Side-chain changes in an antibody Fv designed against a Serratia TraY domain-containing protein

The target is a TraY domain-containing protein from Serratia: MKNKKSKSEHEYPAIRITIDISSDTNRKLSLSAKRSGRAKRQEAGIRLSDHLDSFIDISTDAIQLSKLQLEPDAEYPAISITVDISPETNRKLSLSAKRWGRAKRQEAGIRLDHHLDIITDIATEGKRFLR

The starting Fv, numbered sequentially along each chain, is: VH: DVQLQESGPSLVKPSQTLSLTCSVTGDYIRLNEWSWIRKFPGNRLEYMGFVSYLGKTHYNPSLKSRISITRDTSKNQYYLDLNSVTTEDTATYYCANPDKGYWGQGTLVTVSA VL: DIVLTQSPATLSVTPGNSVSLSCRASQSVYNNLHWYQQKSHESPRLLIKYASLLESGIPSRFSGSGSGTDFTLSINSVETEDFGMYFCQQDSTLPYTFGGGTKLEIK

Predicted structure:
């Protein structure tokens, strides 16, 4: 049993979160999802969970400056996606978002973009989260 | 030390467009989400909308045909335009970054013939 | 729209006593529920993020609990500077909404 910060599961329920992603992030996510055979929202959820497991913090300045130029892209426009988040991921995301003074949706977007930059493909079937 | 300051007219006639500017010092517009929130007489608060750090806008559906939020990152400002106002739009208007707890002082805008 | 119902509308308390303020959401907002204080002629002041996370600089006598639809703001040993309006706010679902507020006043 994982009792993170001695808080009940009621404090951090599973959630559905809508995040904005840039054209560049959408391109990387779309191609990653195609390679893995998953829906984009499933791919985003897996990558976000893995990122929060691996990185307690992420600096906005190091990642965002060159990527916050909103370039039009007809094939991969900037979009909003909705992602289902487990209780454990919600806990880590909420704490991280608060530490940095960011909305959970912004924190998720930043982490997803970073994960796509450093992890080309992520294995699914029980590899990362199996016992 | 972050400051948000609303500026614009205090009196607007019905059917006109209400235009407000939020000037931000001490932080960058482009790295944050920025909101417009208004408080009606009687202490009711309404979240009007926001522009995300990616520049994407999200509006309260009750205002969607009338509201526009834009930003100018080179001036470190963002803006509210509310079209076709009525006396029901009389309120104190706040610019804010709620996630960081930053709020402007608020500006009272009266809509009156 | 998600309606946030705050109760009571007015709460009279003698300084030194403790109080609890209720916020009930018409549907789940998960933990995306935040608490603000607003005193006369001031802008809202963020107290608590994500139901329970106390903001920096806010006295530890403030605490929050709940998730889903039922939320509570607690103030242990109310001080004179605590009187004013308290609002809950959700950012789970557009449009984001505020509760109608609870006025905390001296008894």
């Amino acid at each position: 049993m994982k009792n993170k910060k001695s808080k009940s599961e009621h404090e951090y329920p599973a959630i559905r979160i809508t995040i904005d992603i840039s054209s560049d992030t959408n391109r990387k996510l779309s191609l990653s999802a195609k390679r893995s055979g998953r829906a984009k929202r499933q791919e985003a959820g897996i990558r976000l969970s893995d990122h929060l497991d691996s990185f307690i913090d992420i600096s906005t300045d190091a990642i965002q400056l060159s990527k916050l130029q909103l370039e039009p892209d007809a094939e991969y426009p900037a979009i909003s996606i909705t992602v289902d988040i487990s209780p454990e991921t919600n806990r880590k995301l909420s704490l991280s978002a608060k530490r940095w003074g960011r909305a959970k949706r912004q924190e998720a977007g930043i982490r997803l973009d970073h994960h796509l930059d450093i992890i080309t493909d992520i294995a699914t079937e029980g590899k990362r989260f199996l016992r | 030390d972050v400051q948000l300051q609303e500026s614009g007219p205090s009196l607007v006639k019905p059917s006109q467009t209400l235009s407000l500017t939020c000037s931000v010092t001490g932080d960058y517009i482009r790295l944050n989400e920025w909101s417009w929130i208004r408080k009606f007489p009687g202490n009711r608060l309404e979240y009007m909308g926001f522009v995300s750090y990616l520049g994407k806008t999200h509006y309260n559906p009750s205002l969607k045909s009338r509201i526009s939020i834009t930003r100018d990152t080179s001036k470190n400002q963002y803006y509210l335009d509310l079209n076709s106002v009525t006396t029901e739009d009389t309120a104190t208007y706040y610019c804010a970054n709620p996630d960081k707890g930053y709020w402007g002082q608020g500006t009272l805008v009266t809509v009156s013939a | 729209d998600i309606v946030l119902t705050q109760s009571p509308a007015t709460l009279s308390v003698t300084p030194g006593n403790s109080v609890s303020l209720s916020c009930r959401a018409s549907q789940s907002v998960y933990n995306n529920l935040h608490w603000y204080q607003q005193k006369s002629h001031e802008s809202p002041r963020l107290l608590i993020k994500y139901a329970s996370l106390l903001e920096s600089g806010i006295p530890s006598r403030f605490s929050g609990s709940g998730s889903g639809t039922d939320f509570t703001l607690s103030i242990n040993s109310v001080e004179t500077e605590d009187f004013g309006m308290y609002f809950c706010q959700q950012d789970s679902t557009l449009p984001y909404t505020f509760g109608g507020g609870t006025k905390l006043e001296i008894k």

All structures and binding effects here are computed, not measured, and may be mistaken.

The binder bearing heavy H58→Y + light Y50→D is predicted to stick to the target far less well than the starting design, which serves as the reference. Heavy H58 hydrogen-bonds to target D20, while light Y50 lies against target S94, A97, K98 and K104 and bonds to the K104 backbone. The mutant has no reliable pose. Aspartate might suit the lysines in charge, but it is probably too short to cover the same surface.

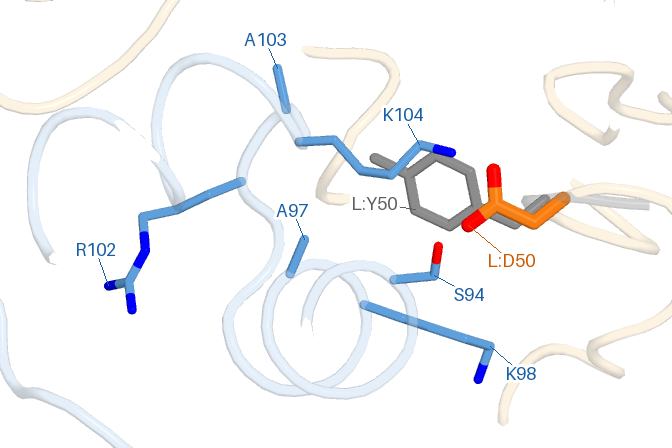
Light Y50→D beside target S94, A97, K98 and K104, with the old side chain gray, the new one orange and the target blue. Here and below, any dashes link polar atoms that lie close in one sampled model; the text goes by what most predictions agree on, which may be fewer bonds.

The heavy L54→F + light Y30→R mutant shows much poorer predicted binding and cannot be placed with confidence. In the reference, heavy L54 rests on target D20, I21 and S22, and light Y30 on target P13 and I15. Phenylalanine may fit the first site badly, or charged arginine may be a poor cover for the nonpolar second.

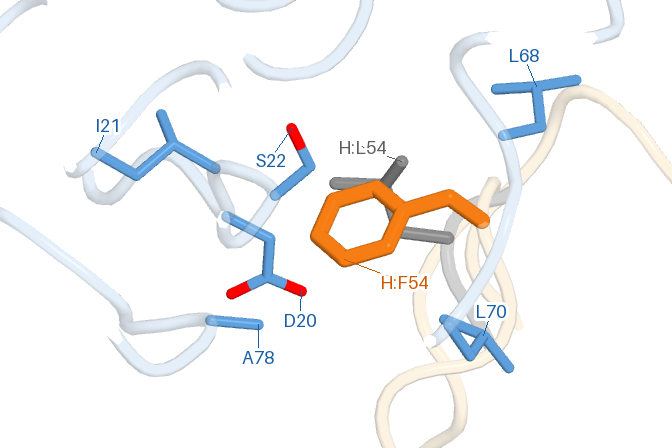
Heavy L54→F near target D20, I21 and S22.

Engineered into the reference, light Y30→L + light N31→L greatly loosens modelled binding, leaving the pose uncertain. Besides removing the ring over target P13 and I15, it replaces an amide that hydrogen-bonds to target N90, S94 and K104. Leucine is close to asparagine in size but cannot make those bonds.

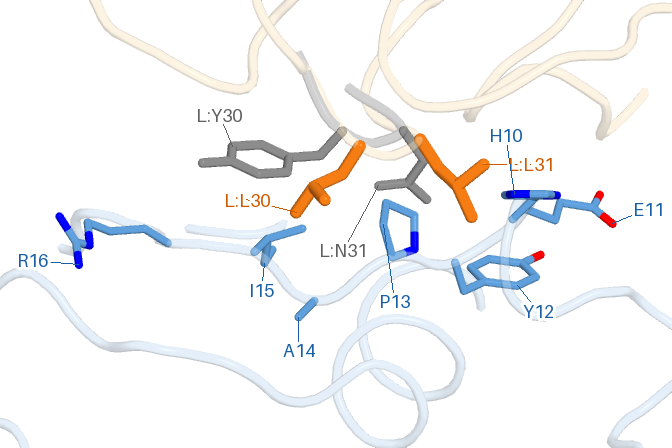
Light Y30→L + light N31→L, laid onto the reference pose, near target P13, A14 and I15.

For this binder, light Y50→M + light S52→I is predicted to help binding. Methionine keeps contact with target S94, K98 and K104, though it gives up A97 and the backbone hydrogen bond. Where serine only grazed target Y12, isoleucine settles against both E11 and Y12. Elsewhere, heavy L54 loses touch with target S22. The added nonpolar packing plausibly outweighs these losses, but neither change is tested alone. This mutant becomes the reference.

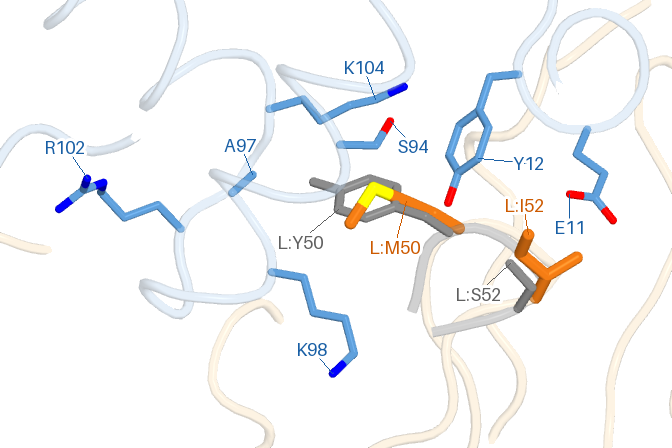
Light Y50→M + light S52→I among target E11, Y12, S94, K98 and K104.

With heavy E33→F + light L53→N, predicted binding suffers severely, and no dependable pose emerges. Heavy E33 forms a salt bridge with target R105, which phenylalanine cannot supply. Light L53 lies on target L95 and K98, a leucine and a long lysine stem that probably suit it better than a polar amide.

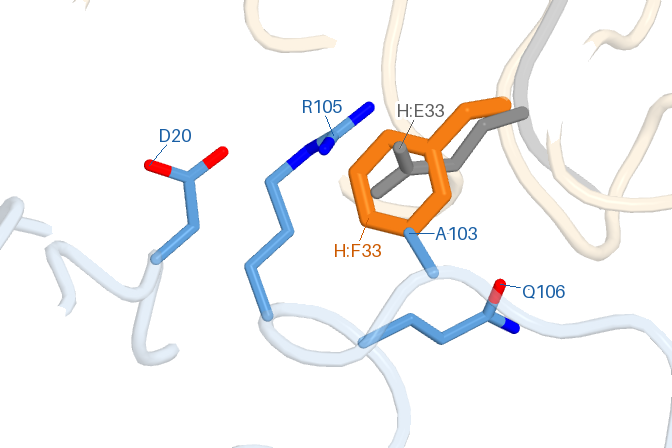
Heavy E33→F, laid onto the reference pose, near target R105 and Q106.

The computed verdict on heavy K100→Y + light E55→L is much worse binding, with no settled placement. Heavy K100 touches target G101 and hydrogen-bonds to the backbone of target W100, an arrangement a rigid ring may not reproduce. Light E55 now only brushes target K98, although it formed a salt bridge there at the start, so its charge could still matter.

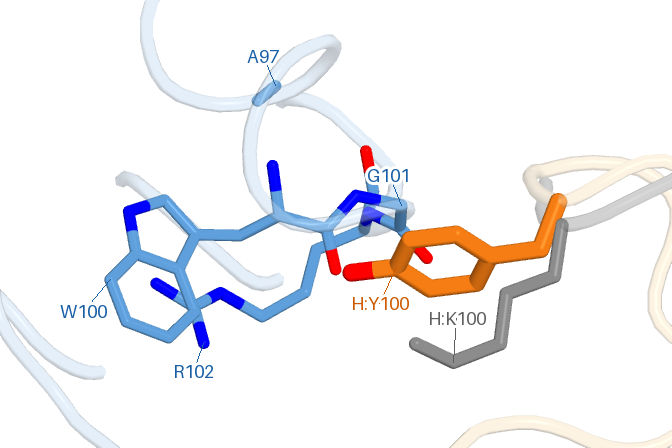
Heavy K100→Y, laid onto the reference pose, near target W100 and G101.

The binder bearing heavy R30→T + light Y30→R is expected to hold the target far more weakly than the reference, and its pose is unresolved. Heavy R30 leans on target L65, and light Y30 on target I15. Arginine at light 30 has now appeared in two unfavorable pairs, which casts suspicion on it without isolating it.

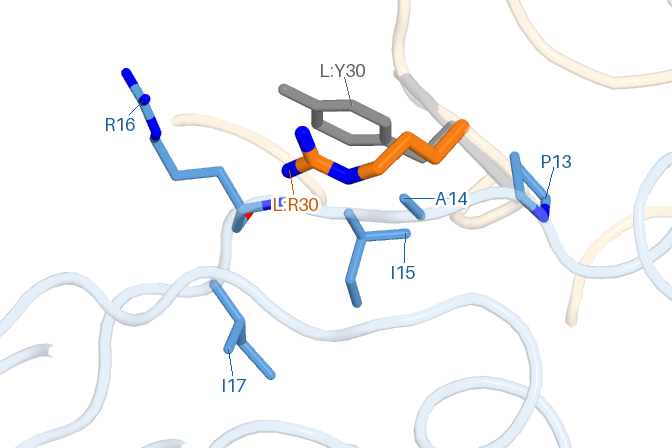
Light Y30→R, laid onto the reference pose, near target P13 and I15.

The heavy Y53→Q + light N31→L mutant shows far poorer modelled binding and no trustworthy pose. The heavy Y53 ring spans target L68, Q106 and I110, a largely nonpolar surface that glutamine would probably cover less well. Leucine at light 31 again forfeits the hydrogen bonds to target N90, S94 and K104.

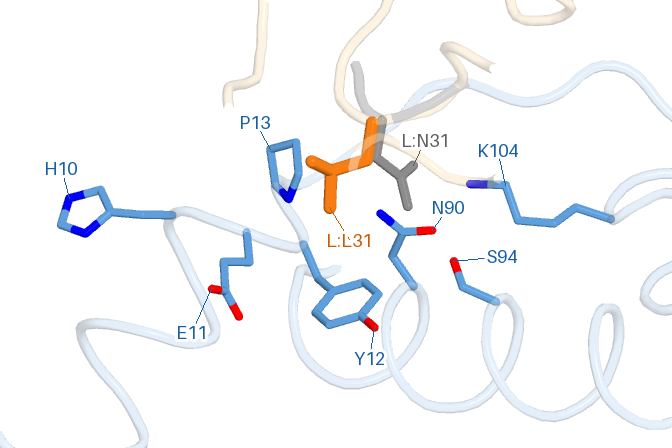
Light N31→L, laid onto the reference pose, near target N90, S94 and K104.

Introduced into the reference, heavy K56→R + light L53→W sharply loosens predicted binding, and the binder's position becomes doubtful. Heavy K56 makes a salt bridge with target D20 and a hydrogen bond to target S80. Arginine keeps the charge but alters reach and bonding geometry, while tryptophan may be too bulky for the leucine's place on target L95 and K98.

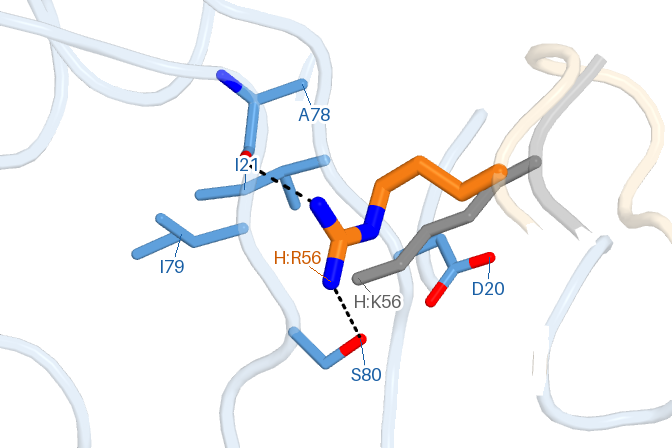
Heavy K56→R near target D20 and S80.

For this binder, heavy R30→E + heavy F50→Y helps computed binding. Heavy F50 already lies against target R105, and tyrosine keeps that contact while adding a hydrogen bond to the arginine. Glutamate at heavy 30 gives up the contact with target L65 and finds no lasting partner. The new bond is the more visible explanation, though the charge reversal may contribute. This mutant becomes the reference, retaining light M50 and I52.

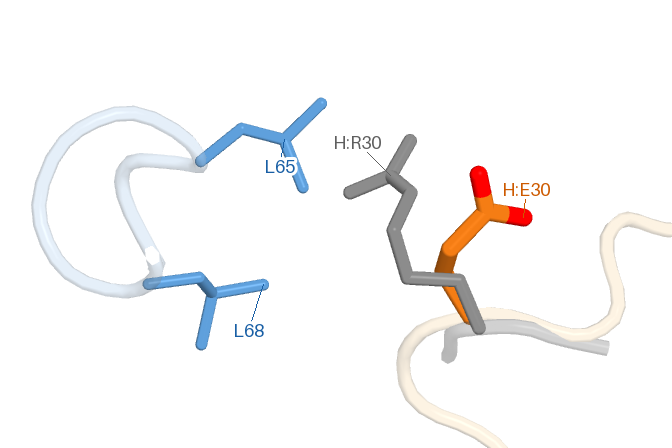
Heavy R30→E near target L65 and L68.

On making heavy L31→D + heavy E33→Y, predicted binding suffers greatly, with no credible pose. Heavy L31 bonds to target Q106 through its backbone, which aspartate could in principle preserve. Heavy E33 touches Q106 and pairs with target R105, so this second aromatic replacement again removes a likely important countercharge.

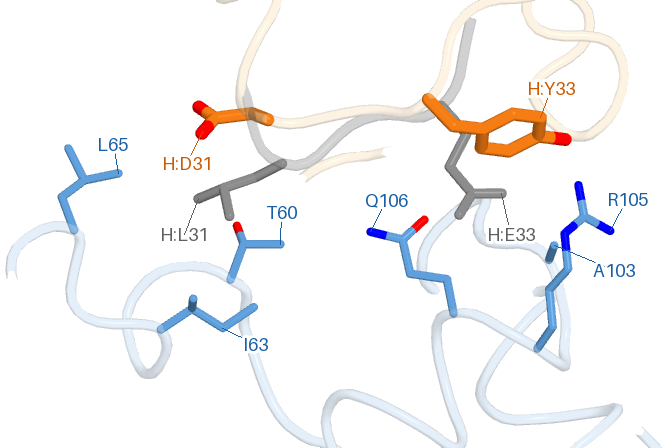
Heavy L31→D + heavy E33→Y, laid onto the reference pose, near target R105 and Q106.

The modelled verdict on light Y30→W + light L53→K is much weaker binding, without a secure pose. Tryptophan keeps an aromatic ring for target I15 but enlarges it. Lysine replaces the leucine on target L95 and K98, bringing like charges together. Either crowding or repulsion could be responsible.

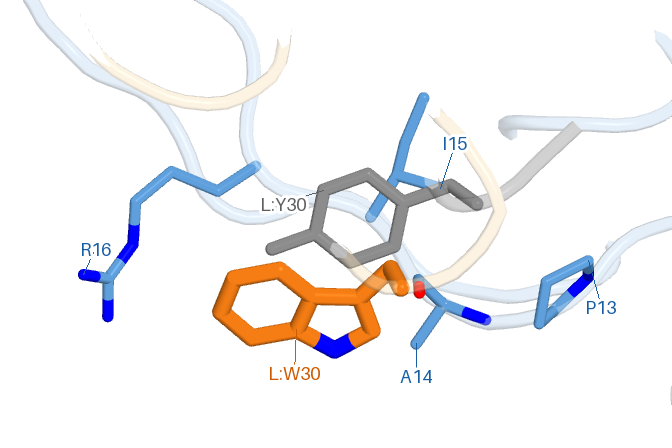
Light Y30→W near target P13 and I15.

The binder bearing heavy Y50→F + light N31→Y is predicted to stick far less well than the reference and has no well-defined pose. Reverting heavy 50 removes the hydroxyl bond to target R105, but earlier references hold a pose with phenylalanine there. Suspicion therefore falls more on light 31, where a large ring replaces the compact amide bonded to target N90, S94 and K104.

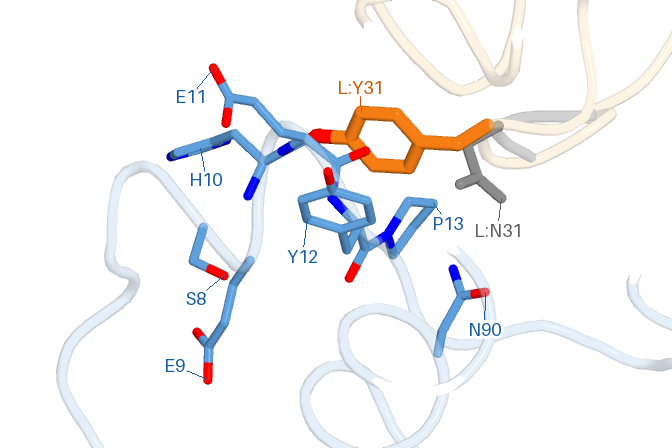
Light N31→Y, laid onto the reference pose, near target Y12, P13 and N90.

The heavy K100→H + light Y30→I mutant shows much poorer computed binding, and its placement is unreliable. Histidine is shorter than lysine and mostly neutral, so it may miss the backbone of target W100. Isoleucine should suit target I15 chemically, which leaves the shape of the lost tyrosine as another possible cause.

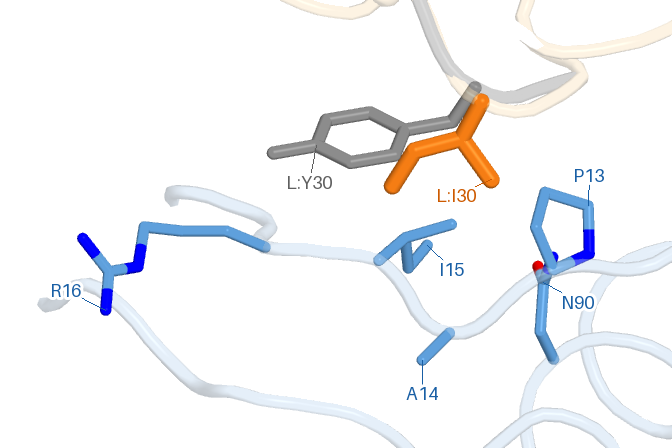
Light Y30→I, laid onto the reference pose, near target P13 and I15.

Built into the reference, heavy Y53→T + light M50→Y loosens predicted binding. Light Y50 regains target A97 and the bond to the K104 backbone. Threonine at heavy 53, however, only skims target L68 and Q106, where tyrosine sat firmly on Q106 and I110. Heavy S52 also loses its hydrogen bond to target D20. The recovered light-chain contacts apparently do not compensate.

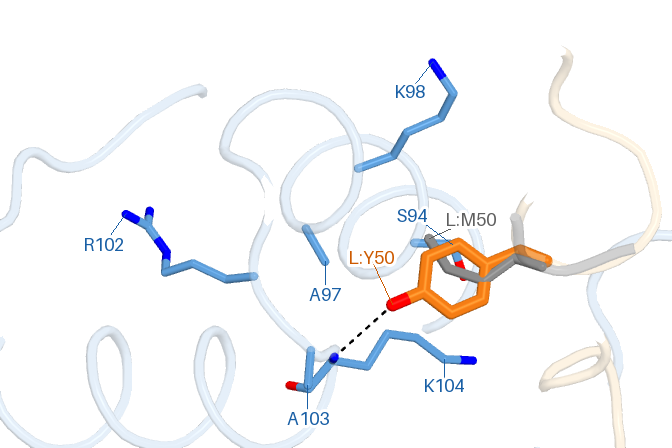
Light M50→Y beside target S94, A97, K98 and K104.

For this binder, heavy L31→R + heavy Y53→T is expected to hinder binding. Arginine makes only glancing contact with target D61, L65 and Q106, and the backbone bond from heavy 31 to Q106 disappears. Threonine again leaves target I110 uncovered, and heavy S52 again lets go of target D20. These shared losses suggest that the ring at heavy 53 also steadies its loop.

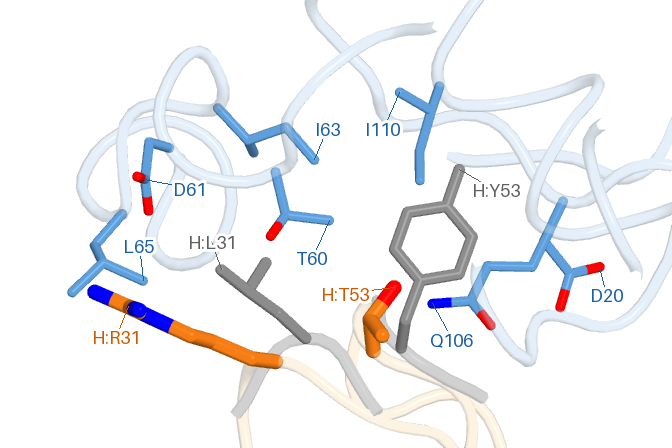
Heavy L31→R + heavy Y53→T near target D61, L65, Q106 and I110.

The best design overall carries heavy R30→E + heavy F50→Y + light Y50→M + light S52→I. It is predicted to bind far better than the start, with moderate confidence in the modelled interface.

Its sequence is: VH: DVQLQESGPSLVKPSQTLSLTCSVTGDYIELNEWSWIRKFPGNRLEYMGYVSYLGKTHYNPSLKSRISITRDTSKNQYYLDLNSVTTEDTATYYCANPDKGYWGQGTLVTVSA VL: DIVLTQSPATLSVTPGNSVSLSCRASQSVYNNLHWYQQKSHESPRLLIKMAILLESGIPSRFSGSGSGTDFTLSINSVETEDFGMYFCQQDSTLPYTFGGGTKLEIK

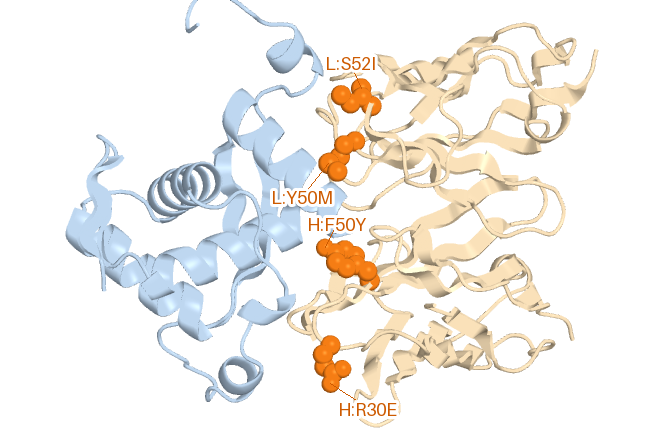
The final complex, with the target pale blue, the binder pale orange and the side chains that differ from the start as orange spheres.

The predictions favor a binder that surrounds target R105 with acids, heavy E33 and light D91, and with hydrogen-bonding rings, heavy Y50 and light Y96. They favor small amides at light 31 and 32 facing target K104, and polar partners for target D20 at heavy S52, K56 and H58. Heavy K100 supplies a long donor for the backbone of target W100. Packing comes from tyrosines at heavy 53 and light 30, over target I110 and I15, and from medium-sized nonpolar side chains: heavy L54 on target I21, light M50 and L53 along target S94 to K98, and light I52 on target E11 and Y12.

The predictions disfavor aromatic replacements for heavy E33 or K100, nonpolar or bulky residues at light 31, smaller polar residues at heavy 53, and every tested substitute for light Y30 or L53. Because all changes come in pairs, these preferences remain inferences, firmest where the same position recurs with different partners.